# Swaps in an antibody against Phytoplasma IF-1

A phenylalanine on a strand of Phytoplasma translation initiation factor IF-1 offers its ring to the third heavy-chain loop of an antibody Fv. Structures and outcomes here are computed, with each effect resting on how a predicted interface is rated rather than on measurement.

Target: MDKSNIKDARVVGVFPNATFQLELLDNKKVIFARISGKIKVNNIRILLGDRVQVDSTKRIVYRYIDKNIDKK

Starting design: VH: EVQLQQSGPELVKPGASVKISCKASGYTFTDHPMHWVKQSHGKSLEWVGYTENGEGYAGYNQKFKSKATLTLDNSSRTAYMELRSLTSEDSAVYYCVRQDVILNSVVLRYWGQGTTLTVSS VL: DIKMTQSPSSMYASLGERVTITCKASQGIENQLSWFQQKPGKSPKTLIYRASNLIDGVPSRFSGSGSGQDYSLTISSLEYEDMGIYYCLQTNYLPFTFGAGTKLELK

Modelled complex:
Amino acid sequence: MDKSNIKDARVVGVFPNATFQLELLDNKKVIFARISGKIKVNNIRILLGDRVQVDSTKRIVYRYIDKNIDKK
Amino acid sequence: EVQLQQSGPELVKPGASVKISCKASGYTFTDHPMHWVKQSHGKSLEWVGYTENGEGYAGYNQKFKSKATLTLDNSSRTAYMELRSLTSEDSAVYYCVRQDVILNSVVLRYWGQGTTLTVSS
Amino acid sequence: DIKMTQSPSSMYASLGERVTITCKASQGIENQLSWFQQKPGKSPKTLIYRASNLIDGVPSRFSGSGSGQDYSLTISSLEYEDMGIYYCLQTNYLPFTFGAGTKLELK
Repeated sequence: MDKSNIKDARVVGVFPNATFQLELLDNKKVIFARISGKIKVNNIRILLGDRVQVDSTKRIVYRYIDKNIDKK
Repeated sequence: EVQLQQSGPELVKPGASVKISCKASGYTFTDHPMHWVKQSHGKSLEWVGYTENGEGYAGYNQKFKSKATLTLDNSSRTAYMELRSLTSEDSAVYYCVRQDVILNSVVLRYWGQGTTLTVSS
Repeated sequence: DIKMTQSPSSMYASLGERVTITCKASQGIENQLSWFQQKPGKSPKTLIYRASNLIDGVPSRFSGSGSGQDYSLTISSLEYEDMGIYYCLQTNYLPFTFGAGTKLELK
């Protein structure tokens, strides 16, 4: 995986067959992606509004935690 | 079978607010985002924004972010658009539109019948 | 915002004619383009998605083509029921943006 092809995105839709509609944060492009094997084996849930990283093959490879962390 | 039934025409005074409803039937409401589109006299269509299924997450066209509030009520399968601080520029027909996803593309496929808003003295 | 330039703004055509309407995006939109038909007093009806795919039930005389920035809608043999206003929409970038429309009238 080429690191320069990783993009930050926001989850803007959750659909059947584990398909996610993303908005890329740099240019507001709408893409559709699926989770990577790492996300799946670690049982990481991807929810509406989450910030994620997506690779050039349209796989979600990372979920940011800080977006929705509640420490209060 | 898929039907989107919008609330009826509105005649309102400048400065007021209005809440337009869109009741869905014939499908699982939480599987499909609802979009809103403004059609102004001239024939211009403008995308207002959308509500995501489930939790009421909304995304807006920046042009409408201070004008519109998009919400939904899953128990009644109804989407809402509230327009505030109305002026004559807000007079238009407003549509709700169900999003489908086909071949990894956003498709605005099923349209409500439209709600005519007239803002007049 | 992506500007969608639609041409012509209006046209007259005869029954049986081949009609072509164009839509140009201000940057590439990767075939994320839909076409709609709207008849007077009615809601828009989606005809084509992803530049060239017909929605079920749309007559085969309608076709879409194009890539990058340049897209076309073609009606191979115009029928009376095809009169109305045609719009394109790009869905590659938020906010989604429409063309200004092409009014198609019977000659």

Antibody residues are marked HC (heavy chain) or LC (light chain) and numbered sequentially along each chain; unmarked residues are the target's. Each step is compared with the parent, the best design so far.

## Step 1: aspartate in place of LC Tyr93

Problem: LC Tyr93, in CDR-L3, rests against Lys29. Does aspartate suit this spot?

Solution: The swap is predicted to be strongly deleterious, and no reliable pose emerges. Opposite charge apparently cannot replace the ring's packing against lysine.

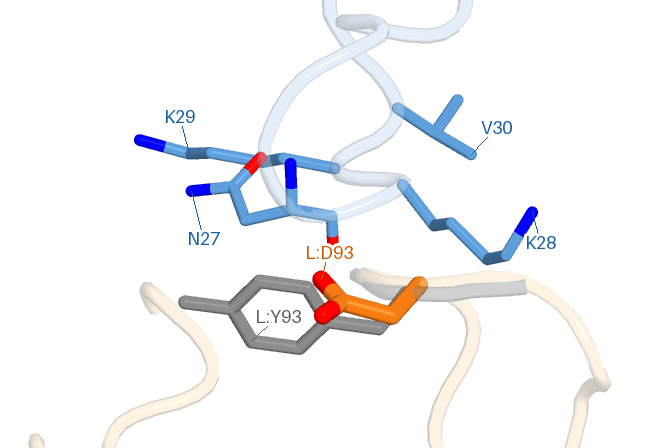
Aspartate (orange) in place of LC Tyr93 (gray), overlaid on the parent's pose, with target residues Asn27 to Val30 in blue. Here and below, any dashes link polar atoms that lie close in one sampled model; a bond that most other predictions lack is treated as absent in the text.

## Step 2: lysine in place of LC Tyr93

Problem: How does lysine fare in place of the same tyrosine on Lys29?

Solution: The modelled interface deteriorates sharply, leaving the pose uncertain. Both charges fare badly, suggesting that losing tyrosine is the shared cost.

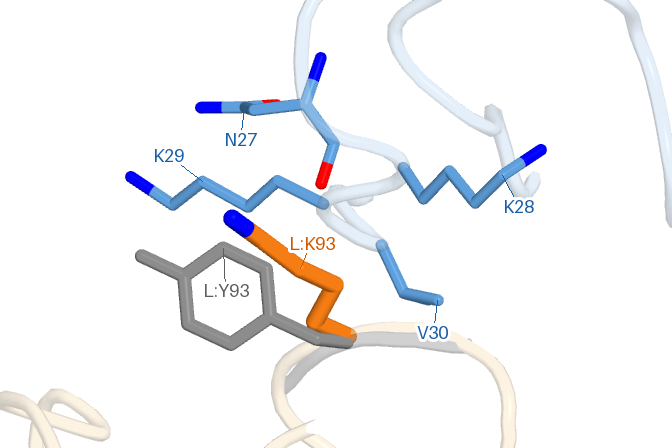
Lysine in place of LC Tyr93, overlaid on the parent's pose near Lys29.

## Step 3: aspartate in place of HC Ser105

Problem: HC Ser105, in CDR-H3, only grazes Phe32. What does aspartate do here?

Solution: It is computed to be highly unfavorable, with no dependable pose. A charge may be costly so near the ring, or may disturb the loop.

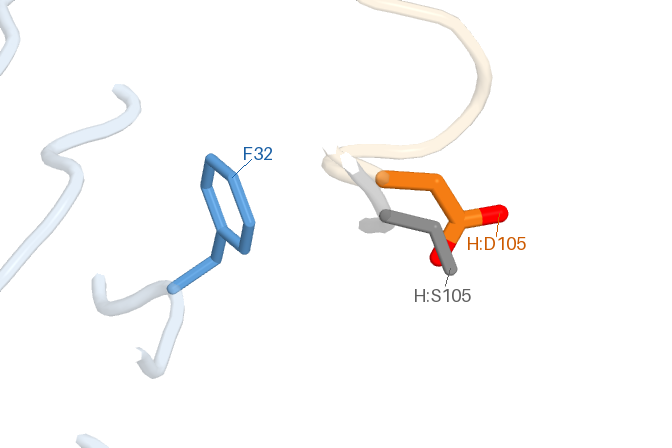
Aspartate in place of HC Ser105, overlaid on the parent's pose near Phe32.

## Step 4: aspartate in place of LC Asn92

Problem: LC Asn92, in CDR-L3, hydrogen-bonds backbone to backbone with Val30. What follows from aspartate?

Solution: The swap is predicted to be neutral, so the parent stays. The pose shifts, the backbone bond survives and a salt bridge forms with Lys29, perhaps only repaying the cost of shedding water.

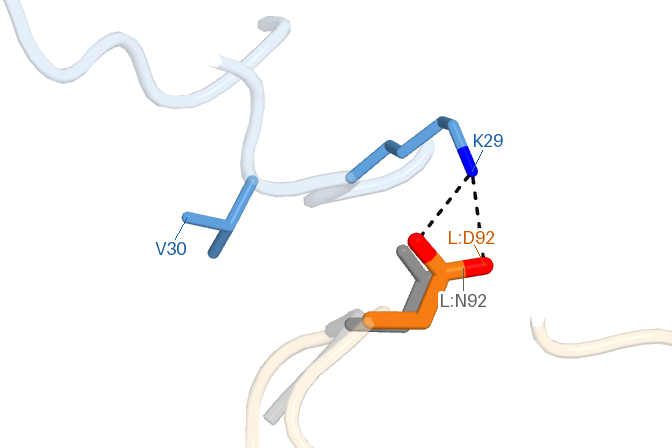
Aspartate in place of LC Asn92, with Lys29 and Val30.

## Step 5: leucine in place of HC Val106

Problem: HC Val106, in CDR-H3, leans on Phe32. How does the larger leucine compare?

Solution: It is expected to reduce affinity, and the pose becomes uncertain. The space may fit only the more compact valine.

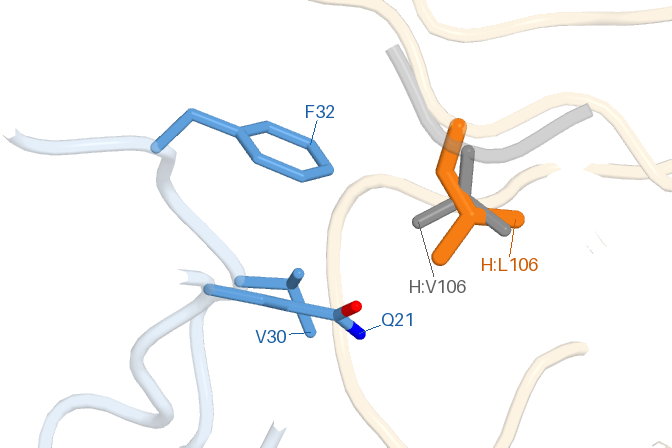
Leucine in place of HC Val106, with Gln21, Val30 and Phe32.

## Step 6: aspartates in place of HC Asn104 and LC Asn92

Problem: HC Asn104, in CDR-H3, lies against Phe32, while LC Asn92 bonds to Val30's backbone. What if both become aspartate?

Solution: The pair is predicted to diminish binding greatly, and no trustworthy pose results. The LC swap alone was neutral, which implicates the HC swap or the combination in this parent.

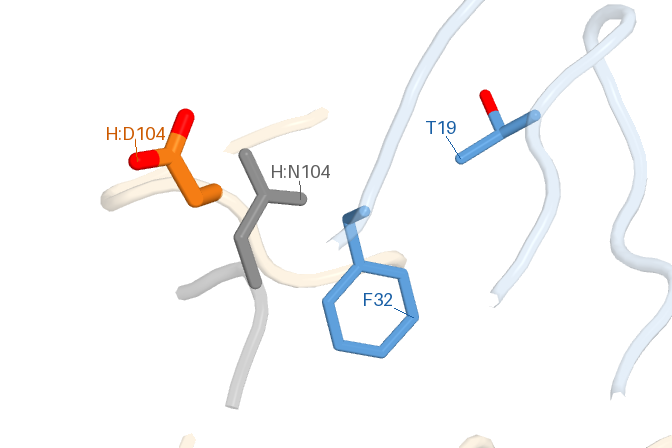
Aspartate in place of HC Asn104, with Thr19 and Phe32.

## Step 7: lysine in place of LC Leu94

Problem: LC Leu94, in CDR-L3, contacts Glu23 and Val30 and shares a backbone hydrogen bond with Lys28. What does lysine change?

Solution: The modelled interface improves, and this becomes the parent. The pose shifts, but lysine keeps those contacts and adds a salt bridge to Glu23. Its hydrocarbon stem probably stands in for leucine while its tip pairs with the acid.

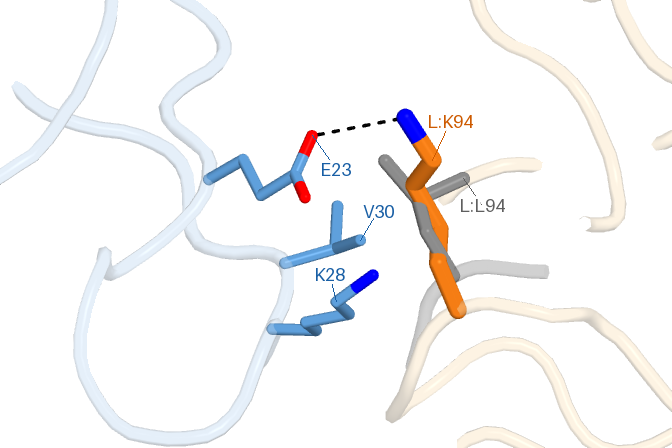
Lysine in place of LC Leu94, with Glu23, Lys28 and Val30.

## Step 8: phenylalanine in place of HC Asp31, leucine in place of HC Asn53

Problem: HC Asp31 (CDR-H1) brushes Phe15, and HC Asn53 (CDR-H2) hydrogen-bonds to Val14's backbone. How do phenylalanine and leucine, respectively, fare?

Solution: Together they are computed to be unfavorable. The new ring still only brushes Phe15, and leucine makes no lasting contact. A hydrogen bond seems lost for little packing, though neither swap is isolated.

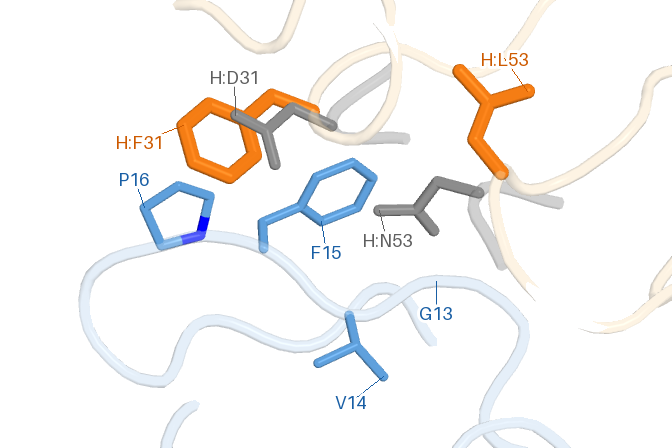
Phenylalanine in place of HC Asp31 and leucine in place of HC Asn53, with Gly13 to Pro16.

## Step 9: phenylalanine in place of LC Tyr93

Problem: LC Tyr93 now touches Asn27 as well as Lys29. What happens with phenylalanine, which lacks the hydroxyl?

Solution: Predicted binding diminishes steeply, with no reliable pose. The hydroxyl appears to matter too, although the contacts do not show why.

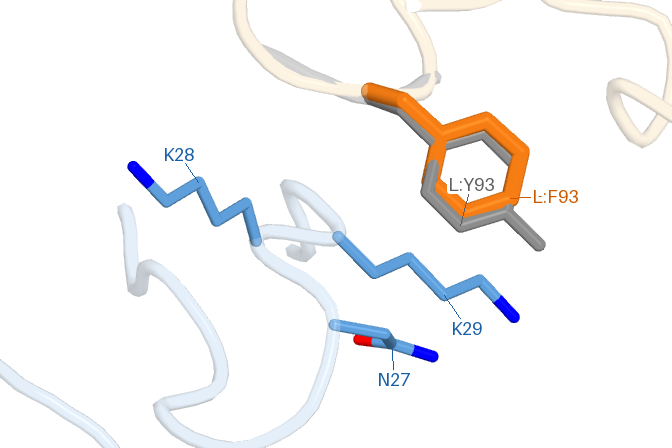
Phenylalanine in place of LC Tyr93, overlaid on the parent's pose near Asn27, Lys28 and Lys29.

## Step 10: proline in place of HC Gly54, alanine in place of LC Lys94

Problem: HC Gly54, in CDR-H2, has no lasting target contact; LC Lys94 engages Glu23, Val30 and Lys28's backbone. What do proline and alanine, respectively, do?

Solution: The combination is predicted to be severely deleterious, leaving the pose unsettled. Alanine cannot form the salt bridge and proline may strain its loop, so either could be responsible.

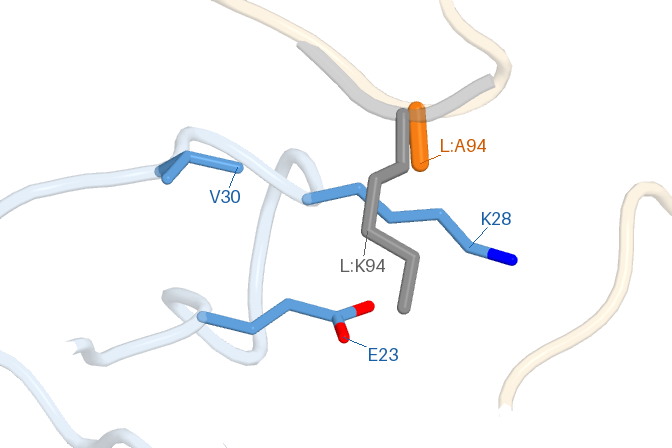
Alanine in place of LC Lys94, overlaid on the parent's pose near Glu23, Lys28 and Val30.

## Step 11: threonine in place of HC Ala58

Problem: HC Ala58, in CDR-H2, makes no persistent target contact. Does threonine matter here?

Solution: The modelled interface deteriorates. Threonine also stays clear of the target, but HC Tyr57 gains packing on Arg10 and Val12 while HC Pro33 loses Phe15, suggesting an indirect rearrangement.

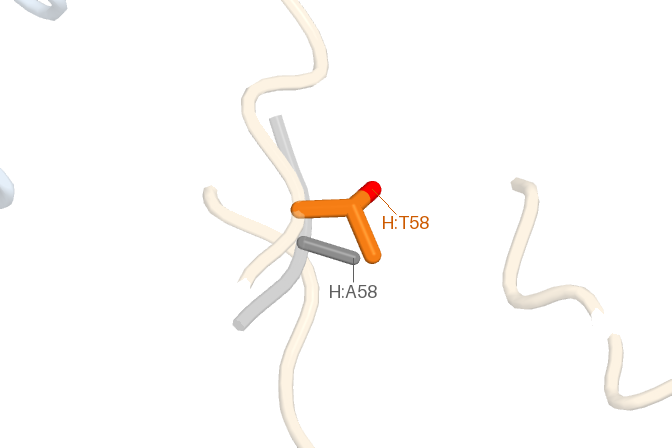
Threonine in place of HC Ala58, with no target residue near enough to draw.

## Step 12: glutamate in place of LC Tyr93

Problem: LC Tyr93 sits against Asn27 and Lys29. How does glutamate, the longer acid, fare?

Solution: Affinity is expected to fall sharply, and no dependable pose appears. All the replacements here point to a need for both ring and hydroxyl.

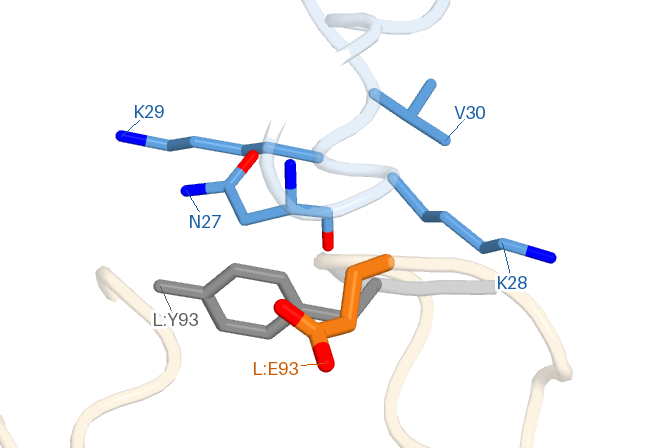
Glutamate in place of LC Tyr93, overlaid on the parent's pose near Asn27 to Val30.

## Step 13: arginine in place of LC Glu30

Problem: LC Glu30, in CDR-L1, forms a salt bridge with Lys29. What does arginine do?

Solution: It is computed to be very unfavorable, with the pose in doubt. Reversing the charge probably turns attraction into repulsion.

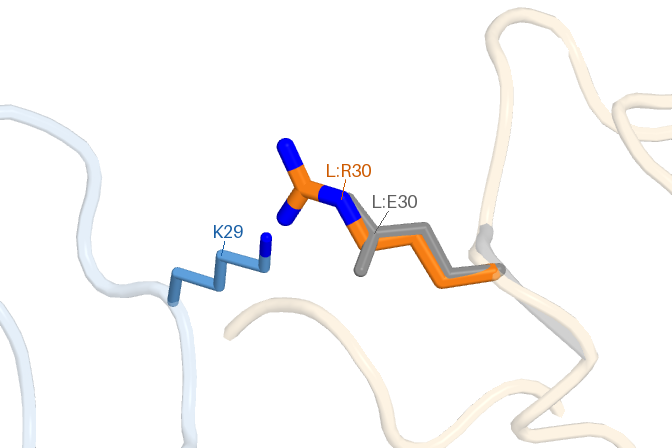
Arginine in place of LC Glu30, overlaid on the parent's pose near Lys29.

## Step 14: aspartate in place of HC Asn104

Problem: HC Asn104 lies against Phe32. How does aspartate fare alone in the current parent?

Solution: It is predicted to boost binding and is carried forward. Similar in shape to asparagine, it keeps the Phe32 contact and adds a salt bridge to Arg34, the likely source of the gain. Step 6 had LC Asp92 and lacked LC Lys94, so context seems to matter.

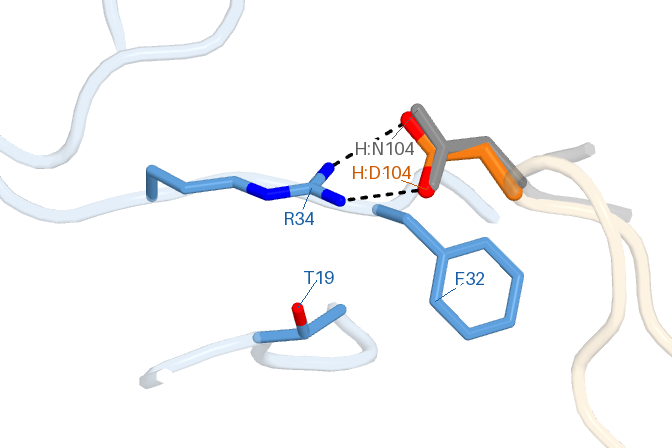
Aspartate in place of HC Asn104, with Thr19, Phe32 and Arg34.

## Step 15: asparagine in place of HC Glu52, threonine in place of HC Ala58

Problem: In CDR-H2, HC Glu52 touches Leu48, while HC Ala58 has no lasting target contact. What follows from asparagine and threonine, respectively?

Solution: The pair is expected to enhance affinity, and both swaps join the parent. Asparagine keeps Leu48 and hydrogen-bonds to Val12's backbone; threonine remains out of contact. A neutral amide plausibly suits this nonpolar patch, but asparagine is never tried alone, and threonine only in an earlier parent.

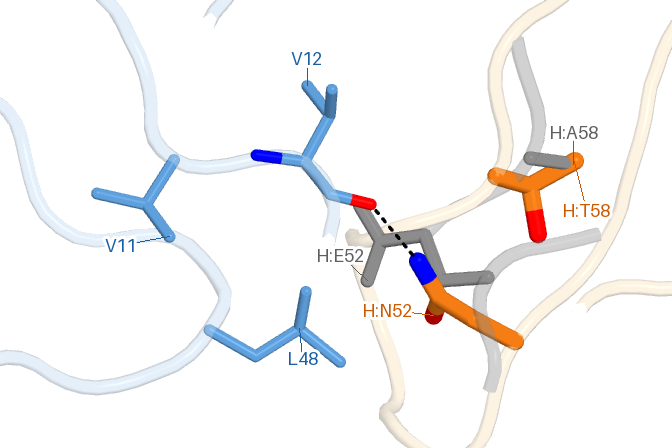
Asparagine in place of HC Glu52 and threonine in place of HC Ala58, with Val11, Val12 and Leu48.

## Step 16: asparagine in place of HC Asp104, aspartate in place of LC Asn92

Problem: HC Asp104 contacts Phe32 and pairs with Arg34; LC Asn92 touches Lys29 and bonds to Val30's backbone. What if the two trade side chains?

Solution: The exchange is predicted to be deleterious. HC Asn104 keeps Phe32 but loses Arg34, while LC Asp92 keeps its backbone bond and pairs with Lys29. As steps 4 and 14 suggest, the Arg34 bridge seems the more valuable.

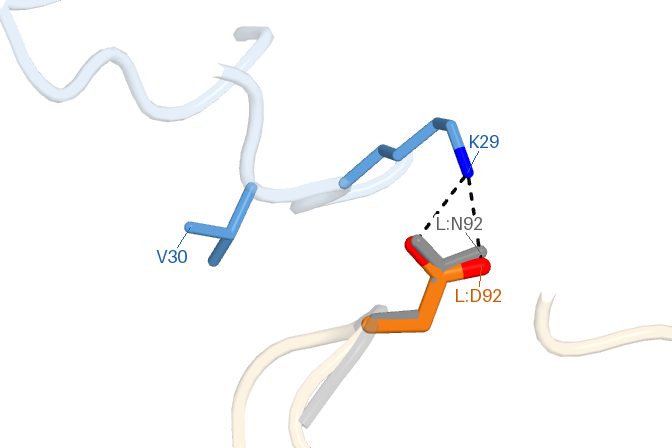
Aspartate in place of LC Asn92, with Lys29 and Val30.

## The resulting design

The best design comes from step 15, carrying LC Lys94, HC Asp104, HC Asn52 and HC Thr58. Its modelled interface is confident and greatly improved over the start.

Final design: VH: EVQLQQSGPELVKPGASVKISCKASGYTFTDHPMHWVKQSHGKSLEWVGYTNNGEGYTGYNQKFKSKATLTLDNSSRTAYMELRSLTSEDSAVYYCVRQDVILDSVVLRYWGQGTTLTVSS VL: DIKMTQSPSSMYASLGERVTITCKASQGIENQLSWFQQKPGKSPKTLIYRASNLIDGVPSRFSGSGSGQDYSLTISSLEYEDMGIYYCLQTNYKPFTFGAGTKLELK

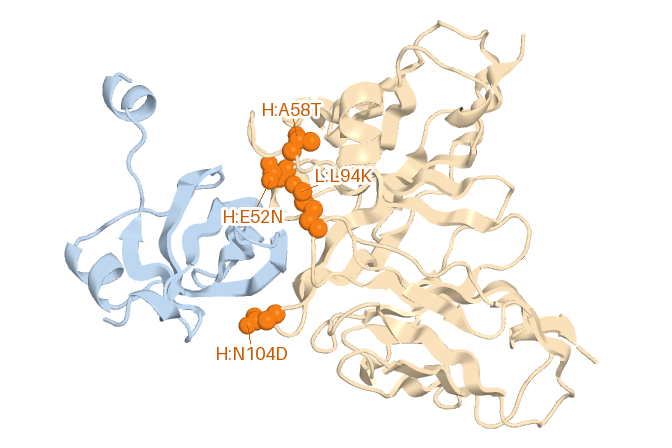
The final complex, with the target pale blue, the binder pale orange and changed side chains as orange spheres.

## What this target wants

The predictions favor compact nonpolar residues against the target's rings: HC Pro33 and HC Val101 on Phe15, and HC Val101 and HC Val106 on Phe32. Around them, they favor matched charges, with LC Lys94 facing Glu23, HC Asp104 facing Arg34 and LC Glu30 facing Lys29, plus tyrosine at LC 93.

Hydrogen bonds complete the modelled interface: HC Gln99 to Gln21, HC Asn52 to Val12's backbone, and the CDR-L3 backbone to Lys28 and Val30.

The predictions disfavor replacing LC Tyr93, reversing the charge of LC Glu30, leucine at HC 106 and aspartate at HC 105. Aspartate at LC 92 brings no predicted gain despite its salt bridge.